Designing a minibinder against a Lentisphaerota carrier domain-containing protein

The binder covers a stretch of a carrier domain-containing protein from Lentisphaerota where hydrophobic side chains on helices are bordered by loops rich in serine and leucine, with charged residues at one edge. It is a 66-residue minibinder that lays two helices across this surface. The structures here are modeled, and every effect on binding is a prediction drawn from them, not a measurement.

Target sequence: MENPTADQVKAWLLEEISAITGTDAKLIDPSHSLSQNGISSMGFVELLIGISREFKIELLNSELSASDVASIDAFAAKIARTGS

Starting binder sequence: SDAEARVSPEERREIEERLYRLFKVFAEESGNPDLYSDATIRRDARIAAPLMVADIERRRRERARR

A model of the two together, with the target as the first chain:
Amino acid sequence: MENPTADQVKAWLLEEISAITGTDAKLIDPSHSLSQNGISSMGFVELLIGISREFKIELLNSELSASDVASIDAFAAKIARTGS
Amino acid sequence: SDAEARVSPEERREIEERLYRLFKVFAEESGNPDLYSDATIRRDARIAAPLMVADIERRRRERARR
Repeated sequence: MENPTADQVKAWLLEEISAITGTDAKLIDPSHSLSQNGISSMGFVELLIGISREFKIELLNSELSASDVASIDAFAAKIARTGS
Repeated sequence: SDAEARVSPEERREIEERLYRLFKVFAEESGNPDLYSDATIRRDARIAAPLMVADIERRRRERARR
């Protein structure tokens, strides 16, 4: 998928985080951070690889701040901005 | 070709350094940076680098296919 919206990225992230953590996607709180929703540093690598495959976005080569990962909502917005 | 898809040793070192920087951001966000020592973050980046390299090489091979 190219040029995803923040809402499209958010929907994908919720399903992927659900798969990584084993948590029902409906119980994942998008206002909480990746770590608060149970993502470890290796889970974060899984997300980076998945984002590259799904959206063709290389976050490894981008500047990411703590605020960008402070919530799933912020992370989705950063990904969408990076892909546009 | 497989040679064109390979990540060089220099590229691998750069990937590891970029992973280290991203993992520092992740640890800083957690609110407990003292629980994620610099040594632990560097170890995690070292472990993750070959996984990221393998994915990059696979994607280069797929792009090179004709």

Each candidate is made from the reference, the best design so far, and compared with it. Mutations are always in the binder, and target residues are labeled as such.

Candidate 1. E29Y, in helix 1, ranks worse than the starting design. The binder's E29 hydrogen-bonds to target S33 and S35 and rests against target A66, V69 and A70. Tyrosine keeps only the A70 contact, and the binder's F26 loses touch with target S41. The rigid ring seems a poor fit where a flexible side chain lies along small residues, and the reference is unchanged.

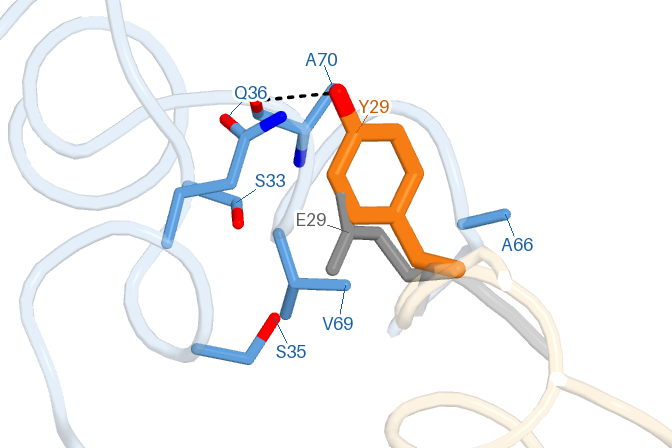
E29Y beside target S33, S35, Q36, A66, V69 and A70, with the old side chain in gray, the new one in orange and target residues in blue. Throughout, dashed lines are the polar contacts of just the one model drawn; the description keeps to bonds found in a majority of the models.

Candidate 2. A39E, in helix 2, leaves predicted affinity about the same. Neither alanine nor glutamate makes a lasting contact with the target, so the added charge has no evident partner there. The mutation is not kept.

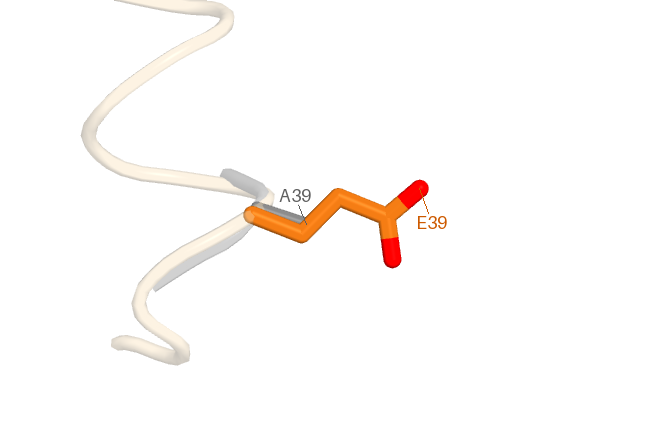
A39E, with no target residue near enough to be drawn.

Candidate 3. I15R, F23I, E29Q and A48M together rank about level with the reference. The binder's R15 trades packing against target L60 for a salt bridge to target E58. Its I23 retains target V45 but lets go of S41 and F44, while Q29 keeps the packing of glutamate without its hydrogen bonds. In helix 2, M48 reaches target V45 as well as M42. Elsewhere, binder L19 picks up target V45 and binder Y36 picks up target S41. Gains and losses may cancel, and none of these mutations is carried forward.

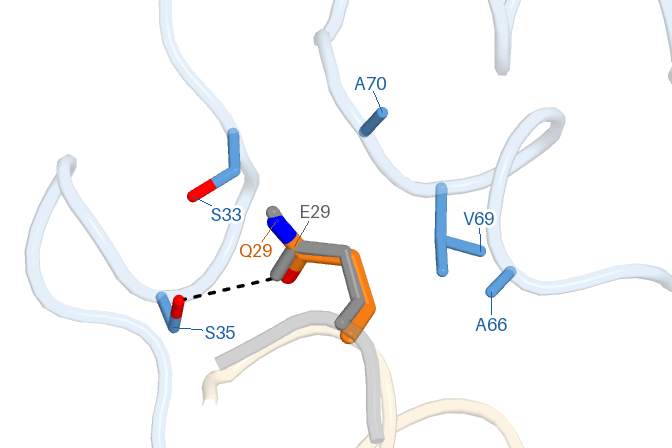
E29Q with target S33, S35, A66, V69 and A70.

Candidate 4. D44N, in helix 2, brings no clear predicted gain or loss. Aspartate hydrogen-bonds to target S41, whereas the neutral asparagine only grazes it, and the binder's F26 also slips off that serine. The hydrogen bond appears to add little, and D44 stays.

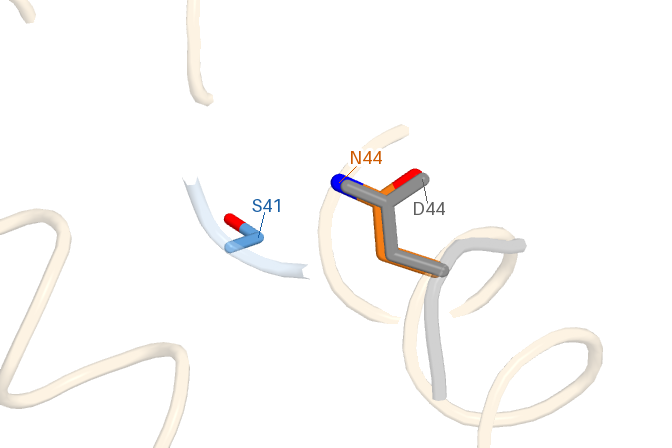
D44N next to target S41.

Candidate 5. V25F, in helix 1, makes the binder less likely to bind, by the model. Valine sits against target L64 and S65, but the larger phenylalanine hardly reaches L64. Its neighbors shift too: binder L22 swaps target L60 for F44, binder F23 loses target F44, and binder E29 loses target A70. The ring probably disturbs how the helix sits, and it is discarded.

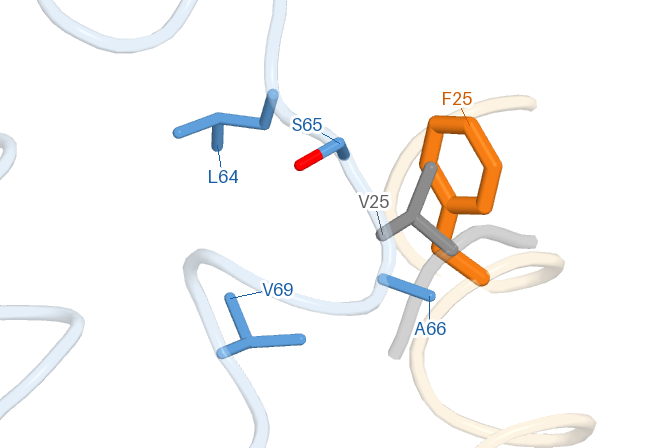
V25F near target L64, S65, A66 and V69.

Candidate 6. I15T, R18E, E29D and D55A give a large predicted loss. The binder's T15 scarcely meets target L60, although E18 still lies against it. The shorter D29 gives up the hydrogen bonds to target S33 and S35 and retains only V69. Binder A55 keeps target I49 but cannot form the salt bridge to target R53. The binder's M52 also leaves target L60, and its R59 no longer bonds to target S52. With contacts thinning on both helices, no single mutation can be blamed, and all are dropped.

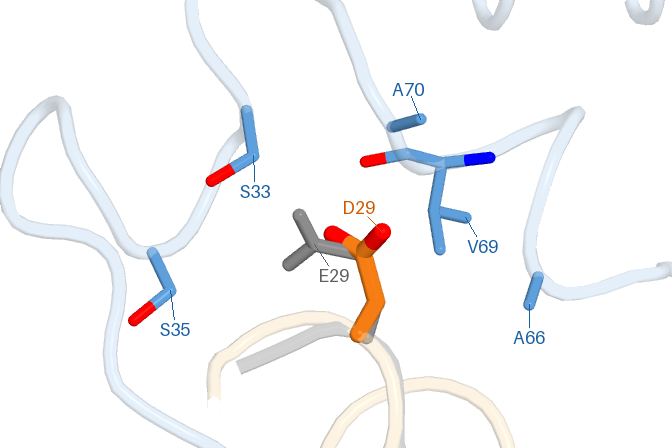
E29D among target S33, S35, A66, V69 and A70.

Candidate 7. R18F, in helix 1, ranks far worse. Phenylalanine touches target L60 just as arginine does, but the binder's L19 and L22 both lose that leucine, and its F23 loses target F44. New contacts from binder L22 to target F44 and binder V25 to target A66 do not compensate. A ring may crowd the group around target L60, where a slender, flexible chain leaves room. R18 remains.

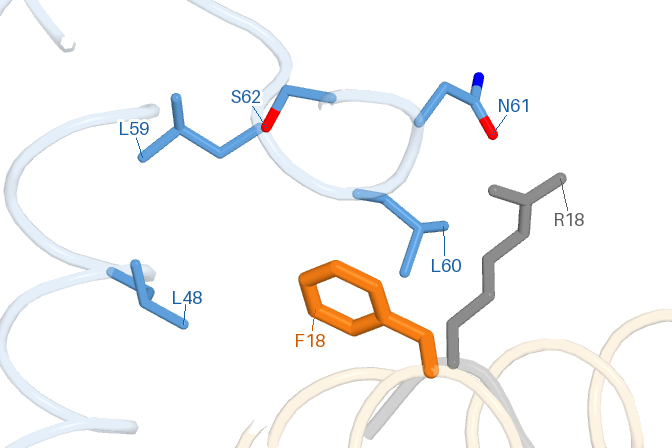
R18F with target L48, L59, L60, N61 and S62.

Candidate 8. With R18T, L19V, V25N and L51Y, predicted affinity is much lower. The shorter T18 and V19 of the binder only brush target L60, and its I15 loses that contact too. Binder N25 replaces valine's packing with a hydrogen bond to the backbone of target L64, while binder E29 loses its bonds to target S33 and S35. In helix 2, tyrosine at 51 is as distant from target M42 and I49 as leucine is. Uncovering L60 is a plausible cost, though the mutations are not tested separately, and the set is rejected.

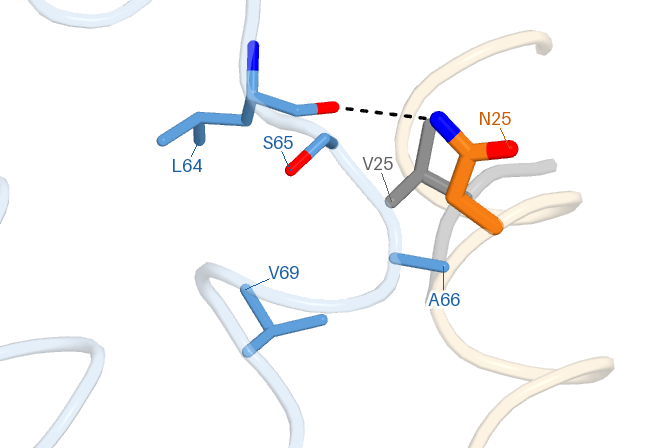
V25N beside target L64, S65, A66 and V69.

Candidate 9. V25Y is a predicted loss. Tyrosine leaves target L64 and S65 for A66 and V69. The binder's R18 gains a hydrogen bond to the backbone of target L60, and its M52 reaches target V45. However, binder I15 and L22 come off target L60, and target F44 passes from binder F23 to L22. The resemblance to V25F suggests that a ring here unsettles neighboring packing. The reference keeps its valine.

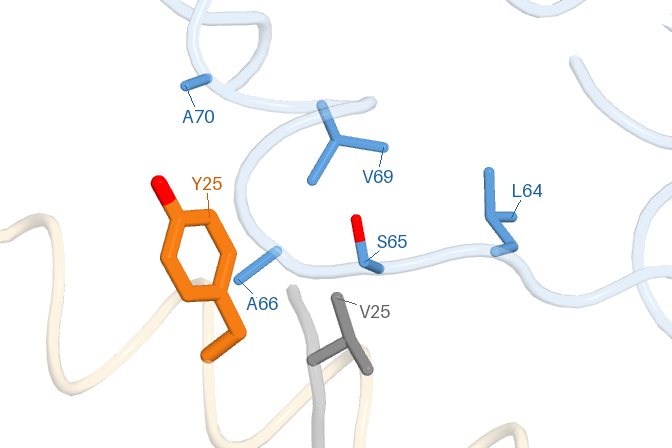
V25Y near target L64, S65, A66, V69 and A70.

Candidate 10. R18N, L22Y, V25W and S30Q together rank worse. The binder's N18 stays against target L60 and bonds to its backbone, and Y22 adds target F44 to L60 and L64. Binder W25 moves off target L64 to cover S65, A66 and V69, while loop position 30 remains at the fringe of target S35. Meanwhile binder F23, F26 and E29 lose target F44, S41 and V69, respectively. The new contacts may simply displace better ones, as with the other rings at 25, but tryptophan's share cannot be isolated. Nothing is retained.

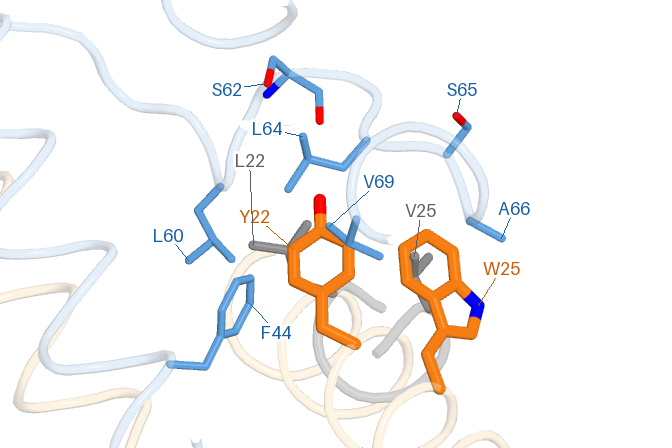
L22Y and V25W with target F44, L60, S62, L64, S65, A66 and V69.

Candidate 11. V25H, F26S, E29I and M52N leave the design far less likely to bind, by the model. It cannot be placed on the target with confidence, so its contacts are unknown. In the reference, binder F26 nestles among target L34, S35, I39, S40, S41 and F44, and binder M52 spans target L48, I49 and L60. Smaller polar side chains would be expected to cover these patches poorly, although the changes at 25 and 29 may also contribute. The reference stands.

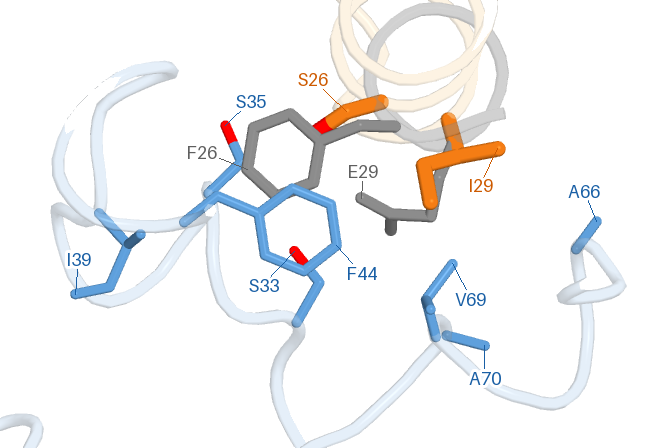
E29I and F26S with target S33, S35, I39, F44, A66, V69 and A70.

Candidate 12. D55H, in helix 2, raises predicted affinity. Aspartate touches target I49 and forms a salt bridge with target R53. Histidine gives up the bridge, keeps I49, and both rests on and hydrogen-bonds to target S52. Binder D44 and R59 also settle against target S41 and E58, respectively, though binder F26 loses S41. A ring that offers both a packing surface and polar nitrogens seems worth more here than an ion pair. This candidate becomes the reference.

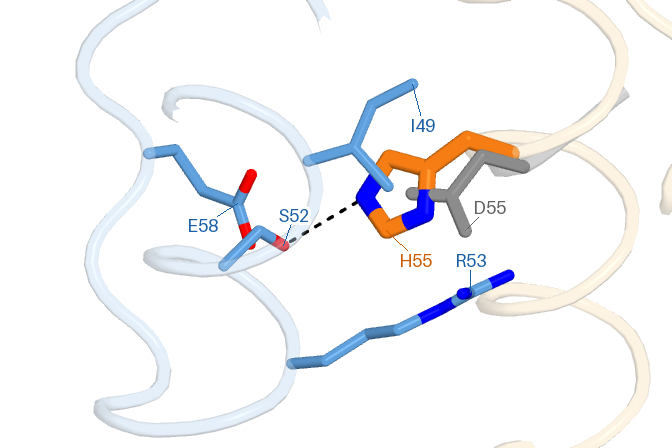
D55H beside target I49, S52, R53 and E58.

Candidate 13. R59K, in helix 2, ranks about the same as the new reference. Lysine preserves the hydrogen bond to target S52 and the salt bridge to target E58, losing only the packing against E58. Either long, positive side chain appears to serve, and arginine stays.

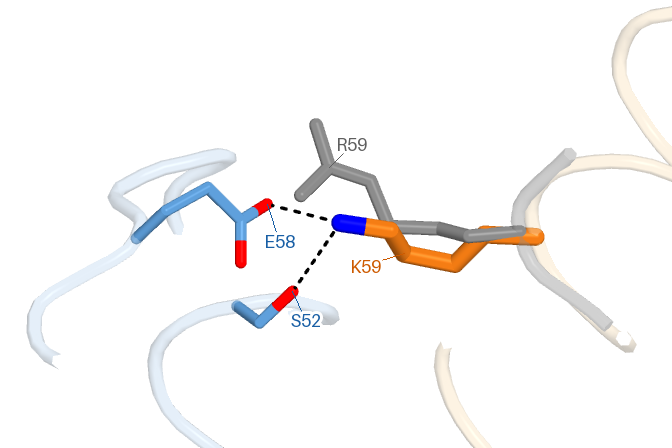
R59K with target S52 and E58.

Candidate 14. R18K has little effect on predicted affinity. In this reference, arginine lies along target L60 and hydrogen-bonds to target N61, and lysine does both as well. Unlike phenylalanine, it keeps the flexible stem and polar tip, which probably explains the tolerance. It is not adopted.

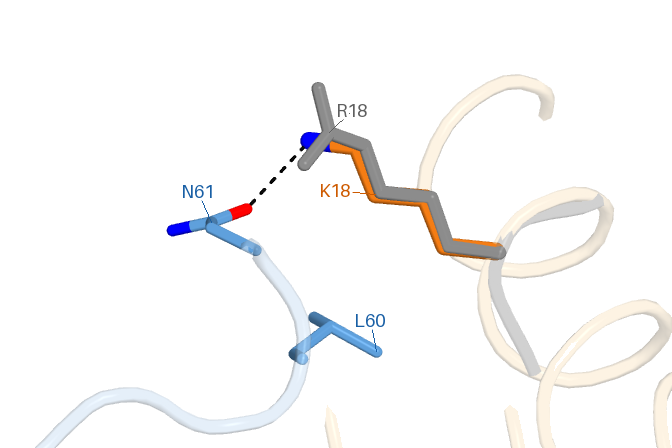
R18K with target L60 and N61.

Candidate 15. F23L, V25A, E29K and G31V together rank better. The binder's L23 keeps target S41 but releases F44 and V45, and the small A25 only skims target L64, S65, A66 and V69. Binder K29 retains the packing against target A66, V69 and A70, and a backbone hydrogen bond to target S33 replaces glutamate's bonds. In the loop, where glycine has no lasting contact, V31 meets target S35 and Q36 and bonds to S35 through its backbone. Binder F26 regains target S41, while binder M52 loses target L48. Smaller side chains may let the helix end and loop settle closer, but the credit belongs to the set. All four join H55 in the new reference.

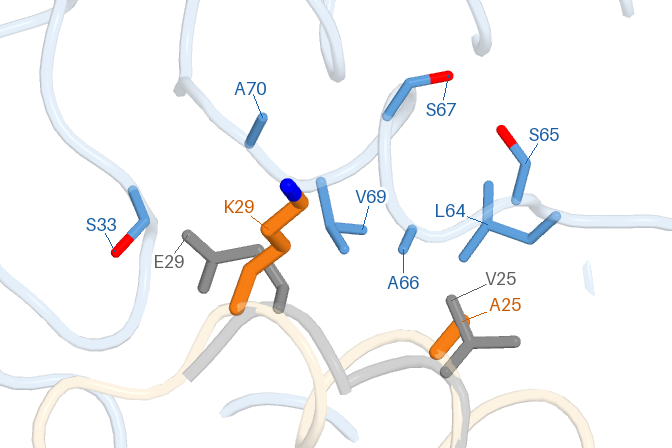
E29K and V25A with target S33, L64, S65, A66, S67, V69 and A70.

Candidate 16. A49V, in helix 2, leaves the ranking essentially unchanged. Neither side chain engages the target consistently, so the extra hydrophobic bulk adds nothing to the interface. Alanine is kept.

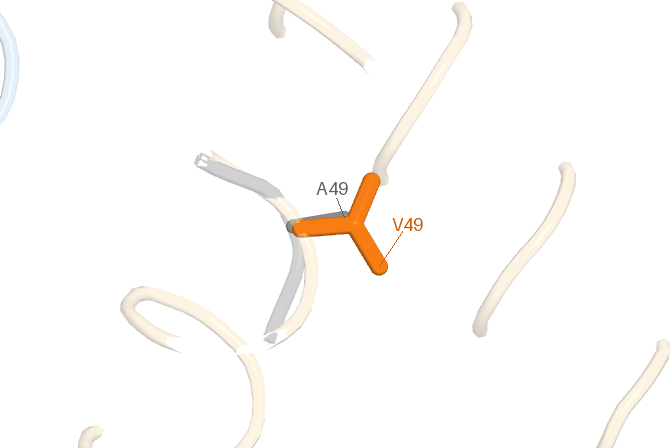
A49V, with no target residue close enough to show.

Candidate 17. R18K, now made in the updated reference, is about as likely to bind, by the model. Lysine again reproduces arginine's contacts with target L60 and N61. The binder's R59 gains a hydrogen bond to the backbone of target S52 but also comes near the like charge of target K56. The reference does not change.

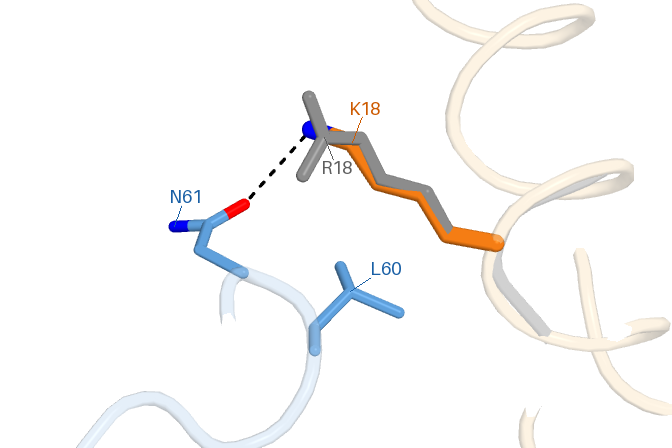
R18K alongside target L60 and N61.

Candidate 18. R59K in this background gives about the same predicted affinity. Lysine holds the salt bridge to target E58 but this time loses the hydrogen bond to target S52. That bond therefore seems dispensable while the charge pair remains, and R59 is retained.

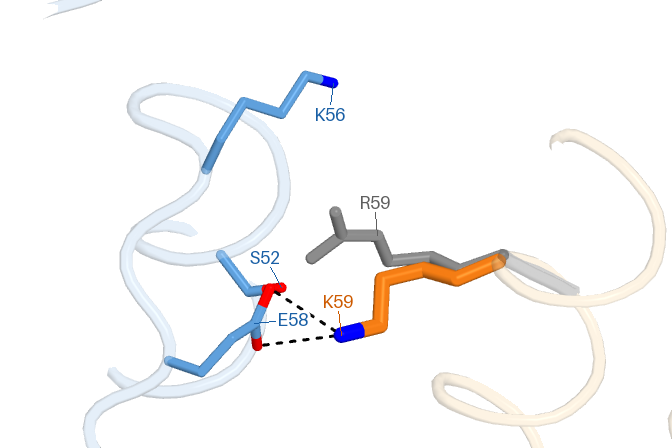
R59K near target S52, K56 and E58.

Candidate 19. K29Q ranks on a par with the reference. Glutamine keeps the backbone hydrogen bond to target S33 and the packing against target A66, V69 and A70, and adds a bond to the backbone of A66. Length and flexibility appear to matter more here than charge. Lysine stays.

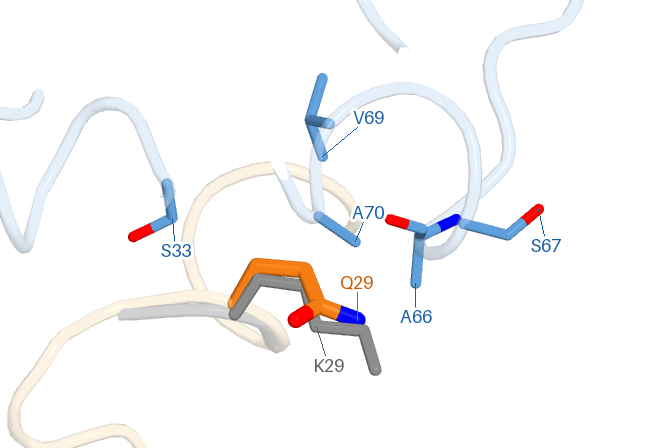
K29Q with target S33, A66, S67, V69 and A70.

The best design overall is candidate 15, which carries F23L, V25A, E29K, G31V and D55H. It ranks far better than the start, and its modeled interface is confident.

Final binder sequence: SDAEARVSPEERREIEERLYRLLKAFAEKSVNPDLYSDATIRRDARIAAPLMVAHIERRRRERARR

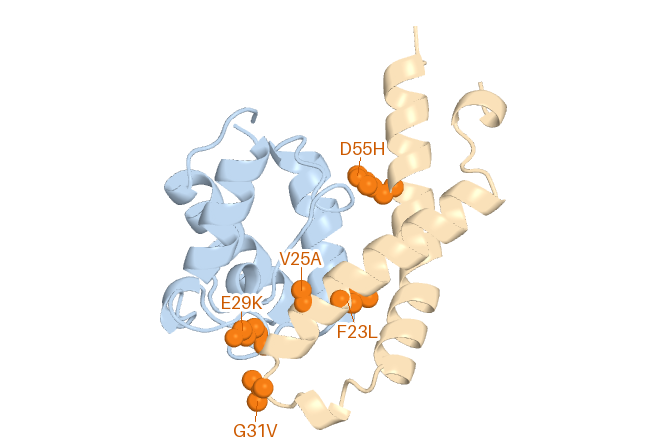
The final complex, with the target in pale blue, the binder in pale orange and the side chains that differ from the start as orange spheres.

The predictions favor a binder that keeps target L60 covered, here with I15, R18, L19, L22 and M52, and sets F26 into the patch around target L34, I39 and F44. Binder F26 and M52 are only changed within a group, so their importance is inferred largely from their contacts. Position 18 suits arginine or lysine, and position 29 a long, flexible chain lying along target A66, V69 and A70. The best-ranked arrangement also has leucine at 23, alanine at 25 and valine at 31 against target S35 and Q36, which are supported only as part of a set.

On helix 2, the predictions favor histidine at 55 against target I49 and S52, and accept either arginine or lysine at 59 opposite target E58. The changes tried at binder positions 39, 44 and 49 make little difference. They weigh against aromatic rings at 18, 25 and 29, and against combinations that strip hydrophobic cover from target L60 or the patch around F44.